# Side-chain requirements of a minibinder against the protease Prp

The starting design is an 83-residue minibinder that lays a β-sheet and one helix against a helical face of its target, the ribosomal processing cysteine protease Prp from an unclassified member of Candidatus Riflebacteria. All structures and effects of mutation described here are computed predictions, not measurements.

Target sequence: MIQVDFTDDGNAVCLRVTGHSCLADKGSDIVCSAVSALIQTFAGGVESELQAALSGHLDSGDCNIRVQVDESHKQALRAIFKVFKFGFRKIASSYPEQVKLN

Starting binder sequence: GSSSSFFLLFVFFFKDGRVKAFAFLGDDTGLVIEATEEDGEITITSAREVPLSEFFDLLEEAVDEAEEDPDAGFAAAAFSEDN

Predicted complex (target, then binder):
Amino acid sequence: MIQVDFTDDGNAVCLRVTGHSCLADKGSDIVCSAVSALIQTFAGGVESELQAALSGHLDSGDCNIRVQVDESHKQALRAIFKVFKFGFRKIASSYPEQVKLN
Amino acid sequence: GSSSSFFLLFVFFFKDGRVKAFAFLGDDTGLVIEATEEDGEITITSAREVPLSEFFDLLEEAVDEAEEDPDAGFAAAAFSEDN
Repeated sequence: MIQVDFTDDGNAVCLRVTGHSCLADKGSDIVCSAVSALIQTFAGGVESELQAALSGHLDSGDCNIRVQVDESHKQALRAIFKVFKFGFRKIASSYPEQVKLN
Repeated sequence: GSSSSFFLLFVFFFKDGRVKAFAFLGDDTGLVIEATEEDGEITITSAREVPLSEFFDLLEEAVDEAEEDPDAGFAAAAFSEDN
């Protein structure tokens, strides 16, 4: 089961996704691909467009990234984080036996 | 900022056929697009460039609206100019 965790400690936002190993299971290949696409779009987008400082790791089966931005980009980060949380919520709603948003 | 490196695009599809798209272009403004969907065809009805604070406020409102529509569709994409 893929687990998705969003946290916000006031200084940074964190995305943790575990259990998204894209193995040769036909059902989980589509779901893993969607999850991986959202992770990569979020991380790449905030780094490129907000000059975000990213730390942590992106591994198959365990993604844990921490995102920090300048004060001038905090509204943007908050909005983008909300959008991606909604995106993961849609996946979890569509595939509740494969993805859980905590 | 980086005016040519990356774009973020968010698209919301509502069950009543409305489409709202938000393009973050890395400038001081964002592009808000409104459209209608009919039989798989998308017709743009409005495209406005707005200040970023308004852009992100409108984006958050679209998320809230989409949360209330269980049939709402969603897509996100990132683009590079060198692809």

The binder's sheet presents Phe6, Leu8 and Phe24 to the target segment from Gly44 to Leu50, while Phe10, Phe12 and Phe74 cover a hydrophobic patch around target Val83, Phe84 and Phe86. The binder's helix rests Phe56 beside target Ile80, and its acidic Glu60, Asp64 and Glu67 pair with target Lys82 and Arg89. Each mutant is built on and compared with the baseline, the best design so far.

## 1. F24L

Phe24, on the binder's second strand, packs against target Glu49, Leu50 and Ile80. With leucine, predicted affinity rises, and the mutant becomes the baseline. Leu24 touches only Glu49, so the ring may have been too bulky for this site despite its wider reach.

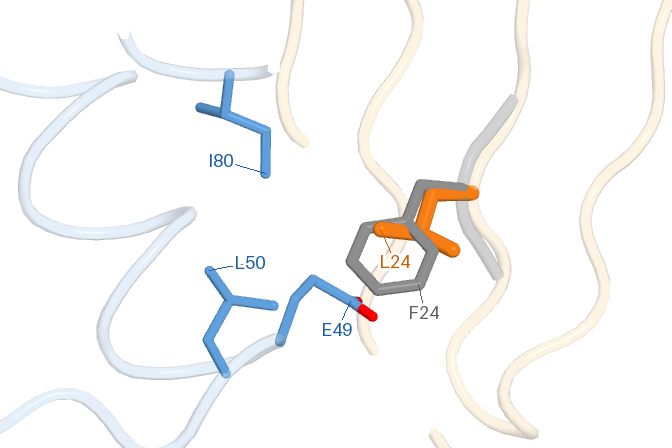
F24L beside target Glu49, Leu50 and Ile80, with the old side chain in gray, the new one in orange and target residues in blue. In every panel, a dashed line is a polar contact in that particular model; the discussion ignores those that don't recur across predictions.

## 2. F7H

Phe7, on the binder's first strand, only grazes target Glu49. Histidine leaves the prediction essentially unchanged and is not retained. His7 makes a backbone hydrogen bond to Glu49, which apparently adds little.

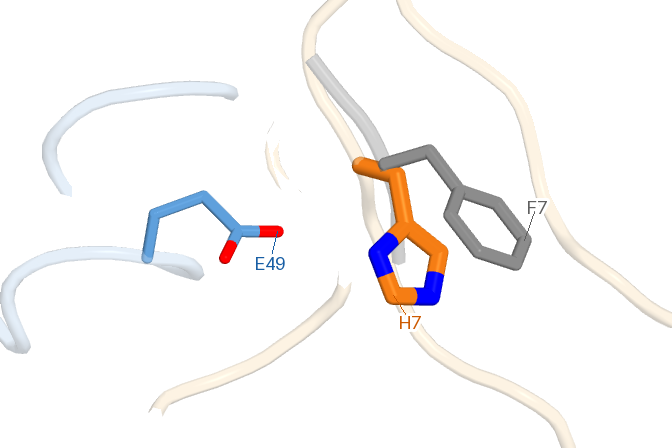
F7H shown with target Glu49.

## 3. E60K+A66G

In the binder's helix, Glu60 forms salt bridges with target Arg78 and Lys82, and Ala66 rests on target Phe86. The mutant comes out far behind in the prediction and yields no reliable bound structure. Charge reversal beside basic residues could be responsible, as could a helix loosened by glycine, but their effects cannot be separated.

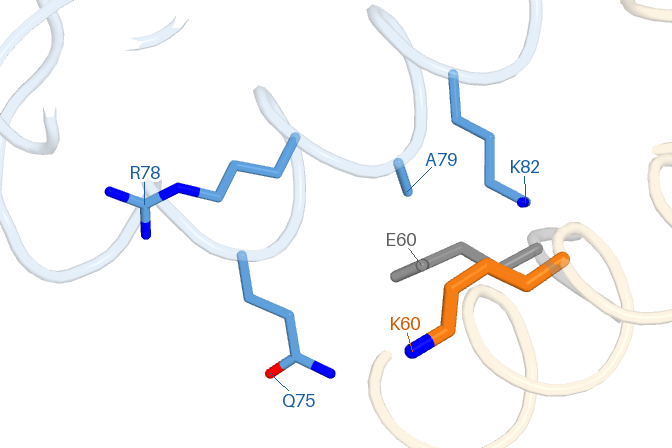
E60K among target Gln75, Arg78, Ala79 and Lys82.

## 4. F12V+P70D

Phe12, on the binder's first strand, contacts target Phe86, while the loop residue Pro70 hydrogen-bonds through its backbone to target Lys90. Predicted affinity falls sharply, and the binder can no longer be placed with confidence. Valine may cover Phe86 poorly, or the loop may need proline's rigidity.

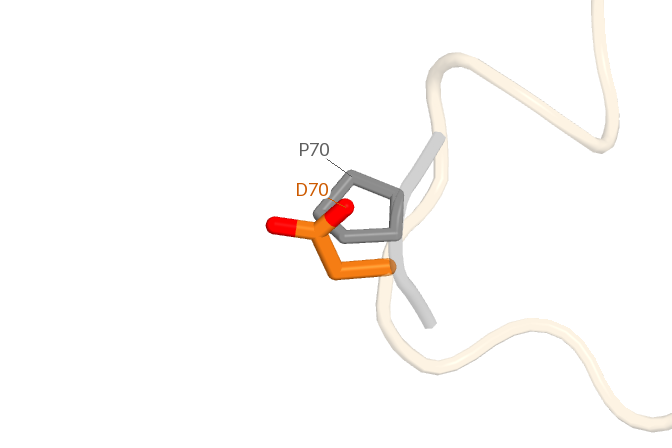
The P70D site, with no target residue near enough to be drawn.

## 5. L24F+F56L

Binder Leu24 touches target Glu49, and the helix residue Phe56 lies against target Gln75, Ala76, Ala79 and Ile80. The mutant draws level in the prediction, so the baseline stands. Leu56 no longer reaches Ile80, and binder Ser53 loses its backbone hydrogen bond to Gln75. However, binder Phe24 and Leu8 now contact Ile80, which may compensate.

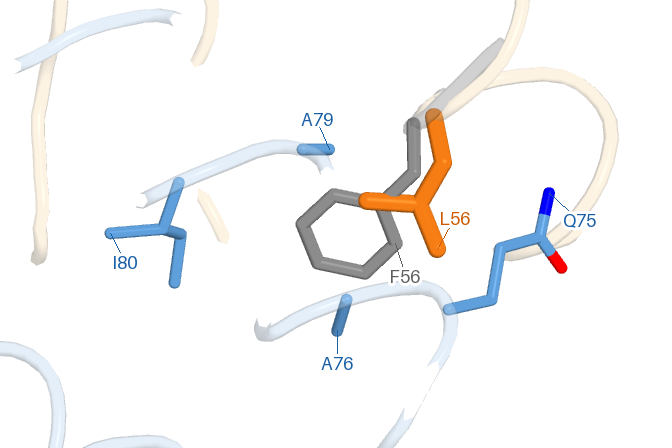
F56L against target Gln75, Ala76, Ala79 and Ile80.

## 6. F56M

Binder Phe56, seated on the same target residues from Gln75 to Ile80, now changes alone. Predicted affinity drops steeply, leaving no dependable model of the complex. Flexible methionine may fill the site less well than a ring or a branched leucine, although leucine was tested only alongside Phe24.

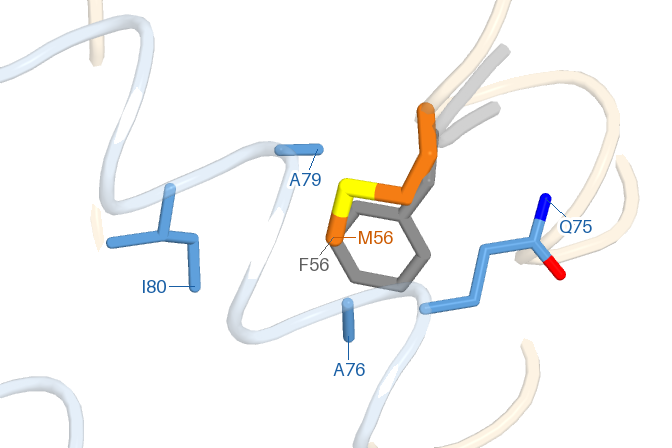
F56M with target Gln75, Ala76, Ala79 and Ile80.

## 7. F10M

Phe10, on the binder's first strand, covers target Val83 and Phe84. The methionine mutant comes out behind in the prediction. Met10 keeps Val83 but loses Phe84, and binder Leu8 shifts from target Glu49 to Ile80. A broad ring probably spans this hydrophobic patch better.

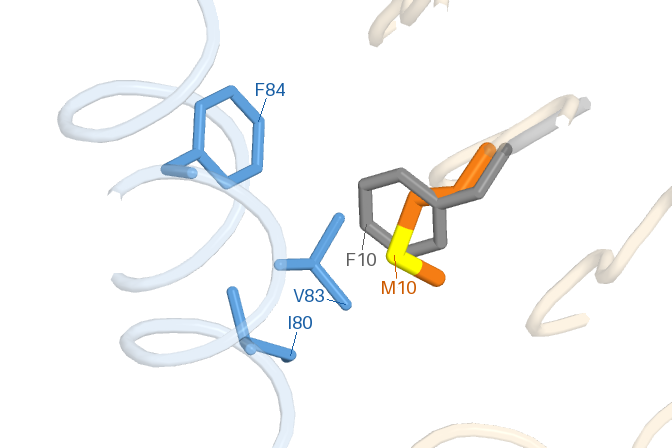
F10M facing target Ile80, Val83 and Phe84.

## 8. E67N

Glu67, in the binder's helix, leans on target Phe86 and forms a salt bridge with target Arg89. Asparagine brings a large fall in predicted affinity. It still touches Phe86 but offers Arg89 only a neutral hydrogen bond. Binder Leu8, Pro70 and Ala76 also lose contact with target Glu49, Lys90 and Phe84, respectively, suggesting that the shorter side chain unsettles the wider interface.

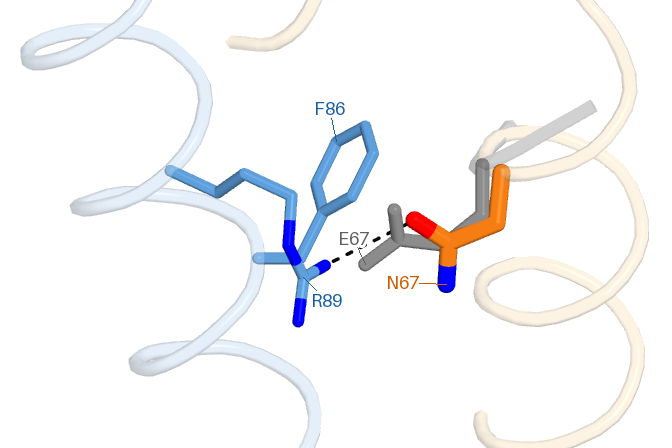
E67N next to target Phe86 and Arg89.

## 9. E60I

Besides pairing with target Arg78 and Lys82, binder Glu60 packs against Ala79 and Lys82. Predicted affinity falls with isoleucine. The packing survives but the salt bridges do not, which points to the charge as the useful feature.

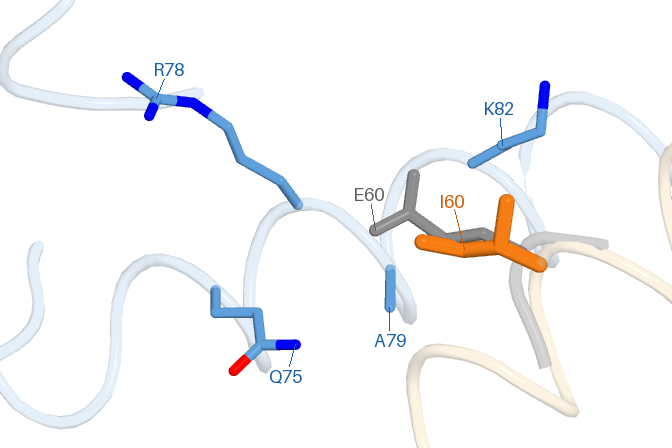
E60I near target Gln75, Arg78, Ala79 and Lys82.

## 10. D57N+A78F

Asp57, in the binder's helix, hydrogen-bonds to target Gln75, and Ala78, on its fifth strand, scarcely reaches target Thr41. The pair comes out ahead in the prediction, and both mutations enter the baseline. Asn57 keeps the hydrogen bond, Phe78 spreads over target Thr41, Gly44, Gly45 and Ser48, and binder Leu8 trades target Glu49 for Ile80. Glycines leave a helix surface open for a ring to lie on, a plausible source of the gain, although neither mutation is tested alone.

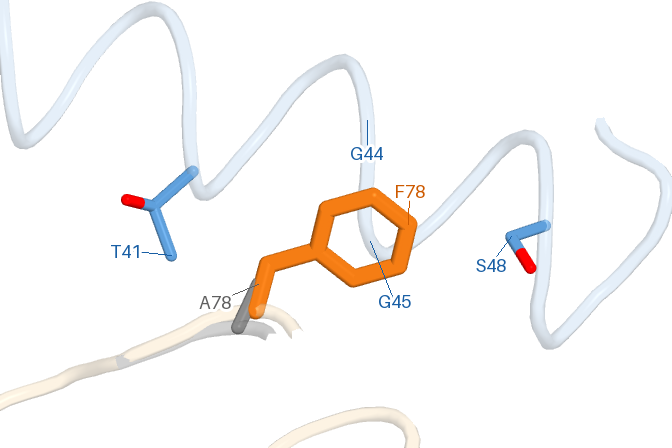
A78F over target Thr41, Gly44, Gly45 and Ser48.

## 11. F10V

In the new baseline, binder Phe10 touches target Ile80, Val83 and Phe84. Valine lowers predicted affinity greatly. It reaches only Val83, and its neighbours rearrange: Leu8 leaves target Gly45, Leu24 leaves target Glu49, and Phe78 exchanges target Gly44 for Phe84. As with methionine, incomplete coverage of the patch is the likely cause.

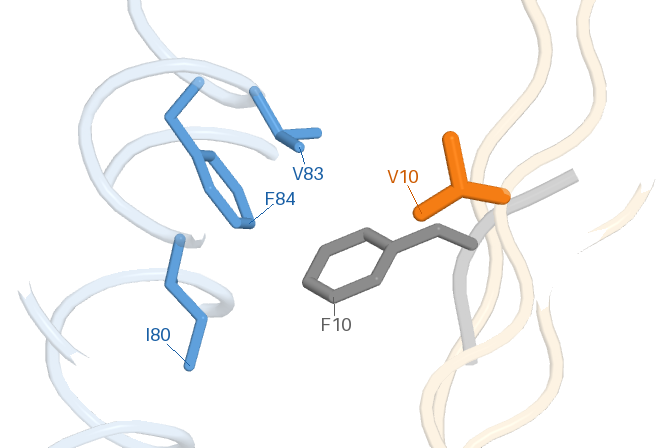
F10V opposite target Ile80, Val83 and Phe84.

## 12. S5K

Ser5, on the binder's first strand, has no persistent contact with the target. Predicted affinity holds steady with lysine, and serine stays. Lys5 likewise finds no partner.

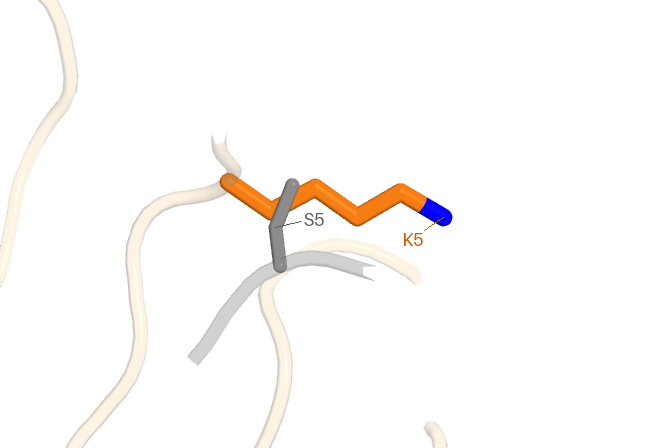
The S5K site, with no target residue within drawing range.

## 13. E60Q

Binder Glu60, the partner of target Arg78 and Lys82, becomes a neutral amide of nearly the same shape. The mutant lands far behind in the prediction. Gln60 still packs against target Ala79 and Lys82, but the salt bridges vanish and binder Phe56 loses target Gln75. This again implicates charge, though the contacts do not clearly explain why glutamine costs more than isoleucine.

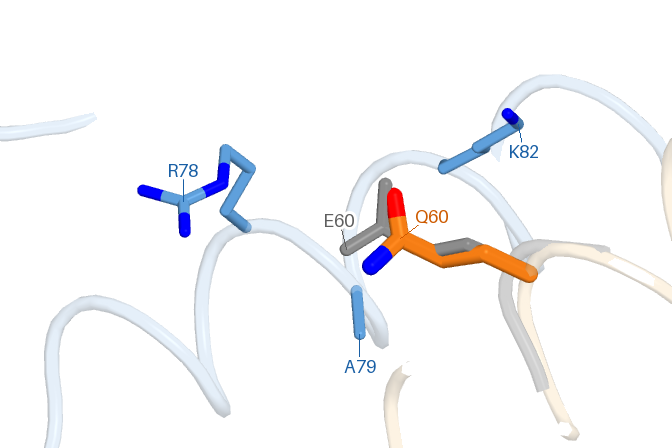
E60Q beside target Arg78, Ala79 and Lys82.

## 14. F6K

Phe6, on the binder's first strand, has by now no stable target contact, and binder Phe78 covers much of its original site. Lysine raises predicted affinity and joins the baseline. Lys6 hydrogen-bonds to the backbone of target Ser48 and lies along Glu49. A long, positive side chain probably suits this polar, acidic edge better than an idle ring.

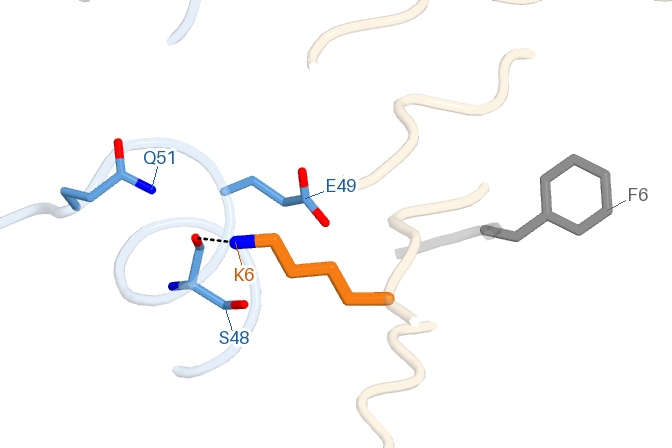
F6K near target Ser48, Glu49 and Gln51, with the old binder superimposed on the new pose.

## 15. S80E

Ser80, on the binder's fifth strand, makes no lasting contact with the target. The prediction is about the same with glutamate, which is not carried forward. Glu80 also stays unengaged.

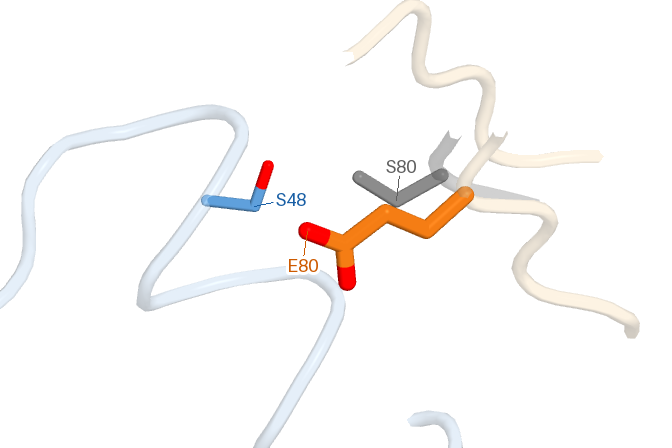
S80E shown with target Ser48.

## 16. S5K+L24F

Binder Ser5 lacks a steady partner, while Leu24 touches target Glu49. Together the mutations lower predicted affinity. Lys5 remains free, and Phe24 regains target Leu50 and Ile80. Since S5K alone is neutral on an earlier baseline and F24L alone is favorable, the restored ring is the likelier cause.

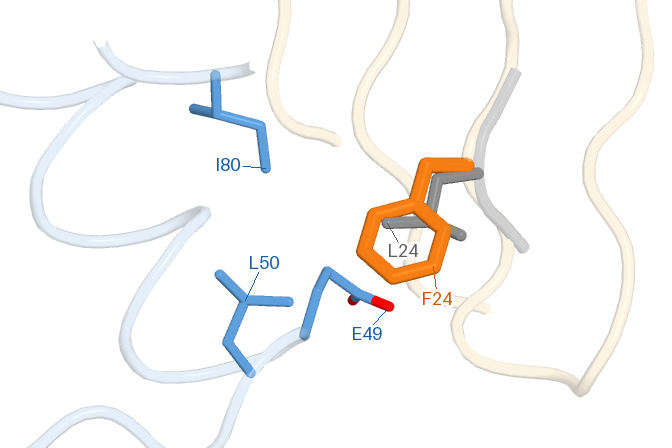
L24F against target Glu49, Leu50 and Ile80.

## 17. E67R

Binder Glu67, which rests on target Phe86 and pairs with Arg89, has its charge reversed. The mutant comes out behind in the prediction. Arg67 preserves the packing but brings a positive charge close to Arg89, presumably turning attraction into repulsion. Its length may explain why it costs less than asparagine.

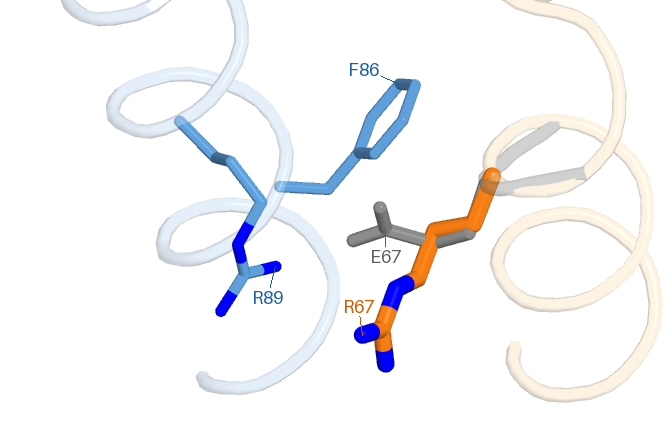
E67R alongside target Phe86 and Arg89.

## 18. F78M

Binder Phe78 lies across target Gly44, Gly45 and Ser48. Predicted affinity declines with methionine. Met78 touches only Gly44, and binder Leu8 loses target Ile80, supporting the inference that this shallow surface suits a flat ring.

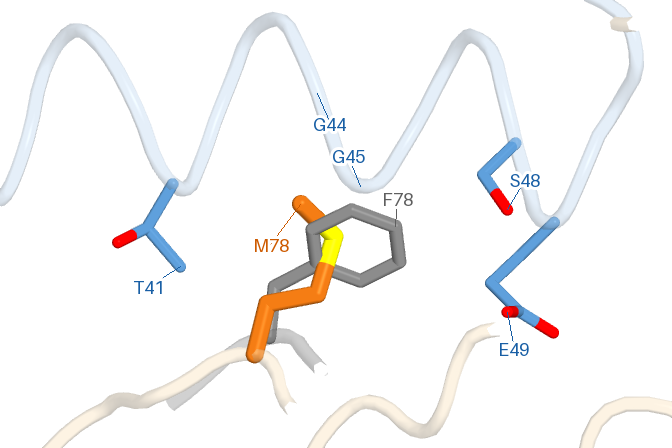
F78M with target Thr41, Gly44, Gly45, Ser48 and Glu49.

## 19. G26A

Gly26, in a binder loop, only brushes target Glu49. Alanine causes a large drop in predicted affinity, and no trustworthy bound arrangement emerges. So light a contact does not explain the result; the loop may need a conformation that favors glycine, or lack room for a methyl group.

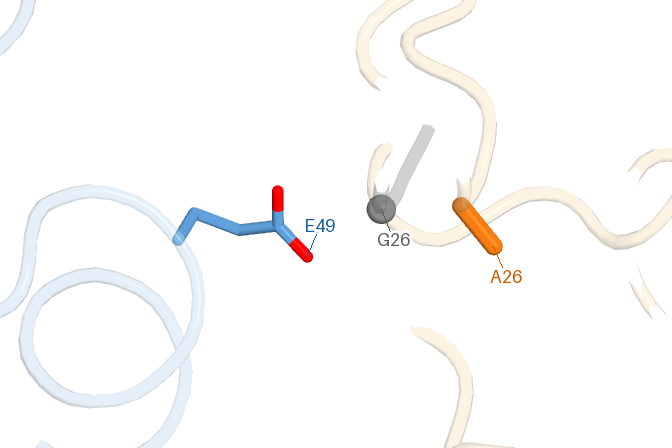
G26A beside target Glu49.

## The final design and what the target favors

The best design is mutant 14, which carries F6K+F24L+D57N+A78F. It comes out far ahead of the starting design in the prediction, and its interface is modelled with confidence.

Final binder sequence: GSSSSKFLLFVFFFKDGRVKAFALLGDDTGLVIEATEEDGEITITSAREVPLSEFFNLLEEAVDEAEEDPDAGFAAAFFSEDN

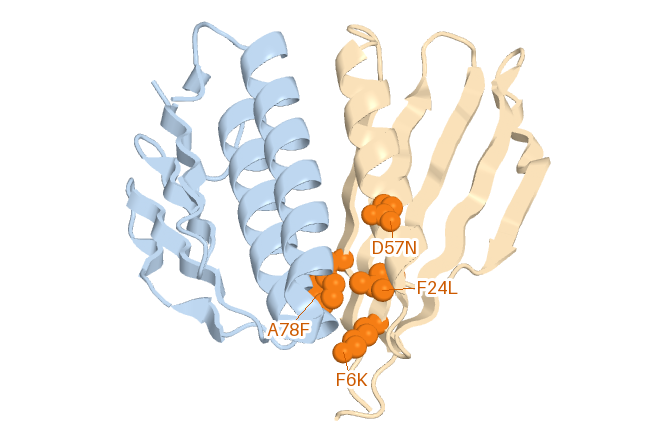
The final complex, with the target in pale blue, the binder in pale orange and side chains that differ from the start as orange spheres.

The predictions favor a hydrophobic centre with aromatic rings in specific places: binder Phe10 over target Ile80, Val83 and Phe84, and binder Phe78 on the flat surface at target Gly44 and Gly45. Binder position 56 suits phenylalanine, with leucine tolerated alongside Phe24. Methionine is a poorer choice at all three sites. More bulk is not always preferred, since binder position 24 does better with leucine when Phe56 is present.

Around this centre, the predictions favor complementary charge. Binder Glu60 pairs with target Arg78 and Lys82, binder Glu67 pairs with target Arg89, and binder Lys6 suits the edge at target Ser48 and Glu49. They disfavor neutral or positive replacements for either glutamate, and even the small step from glycine to alanine at binder position 26. Binder Phe12, Ala66 and Pro70 are prudently kept, although they were changed only in double mutants, whereas positions 5, 7 and 80 appear indifferent to the single mutations tried.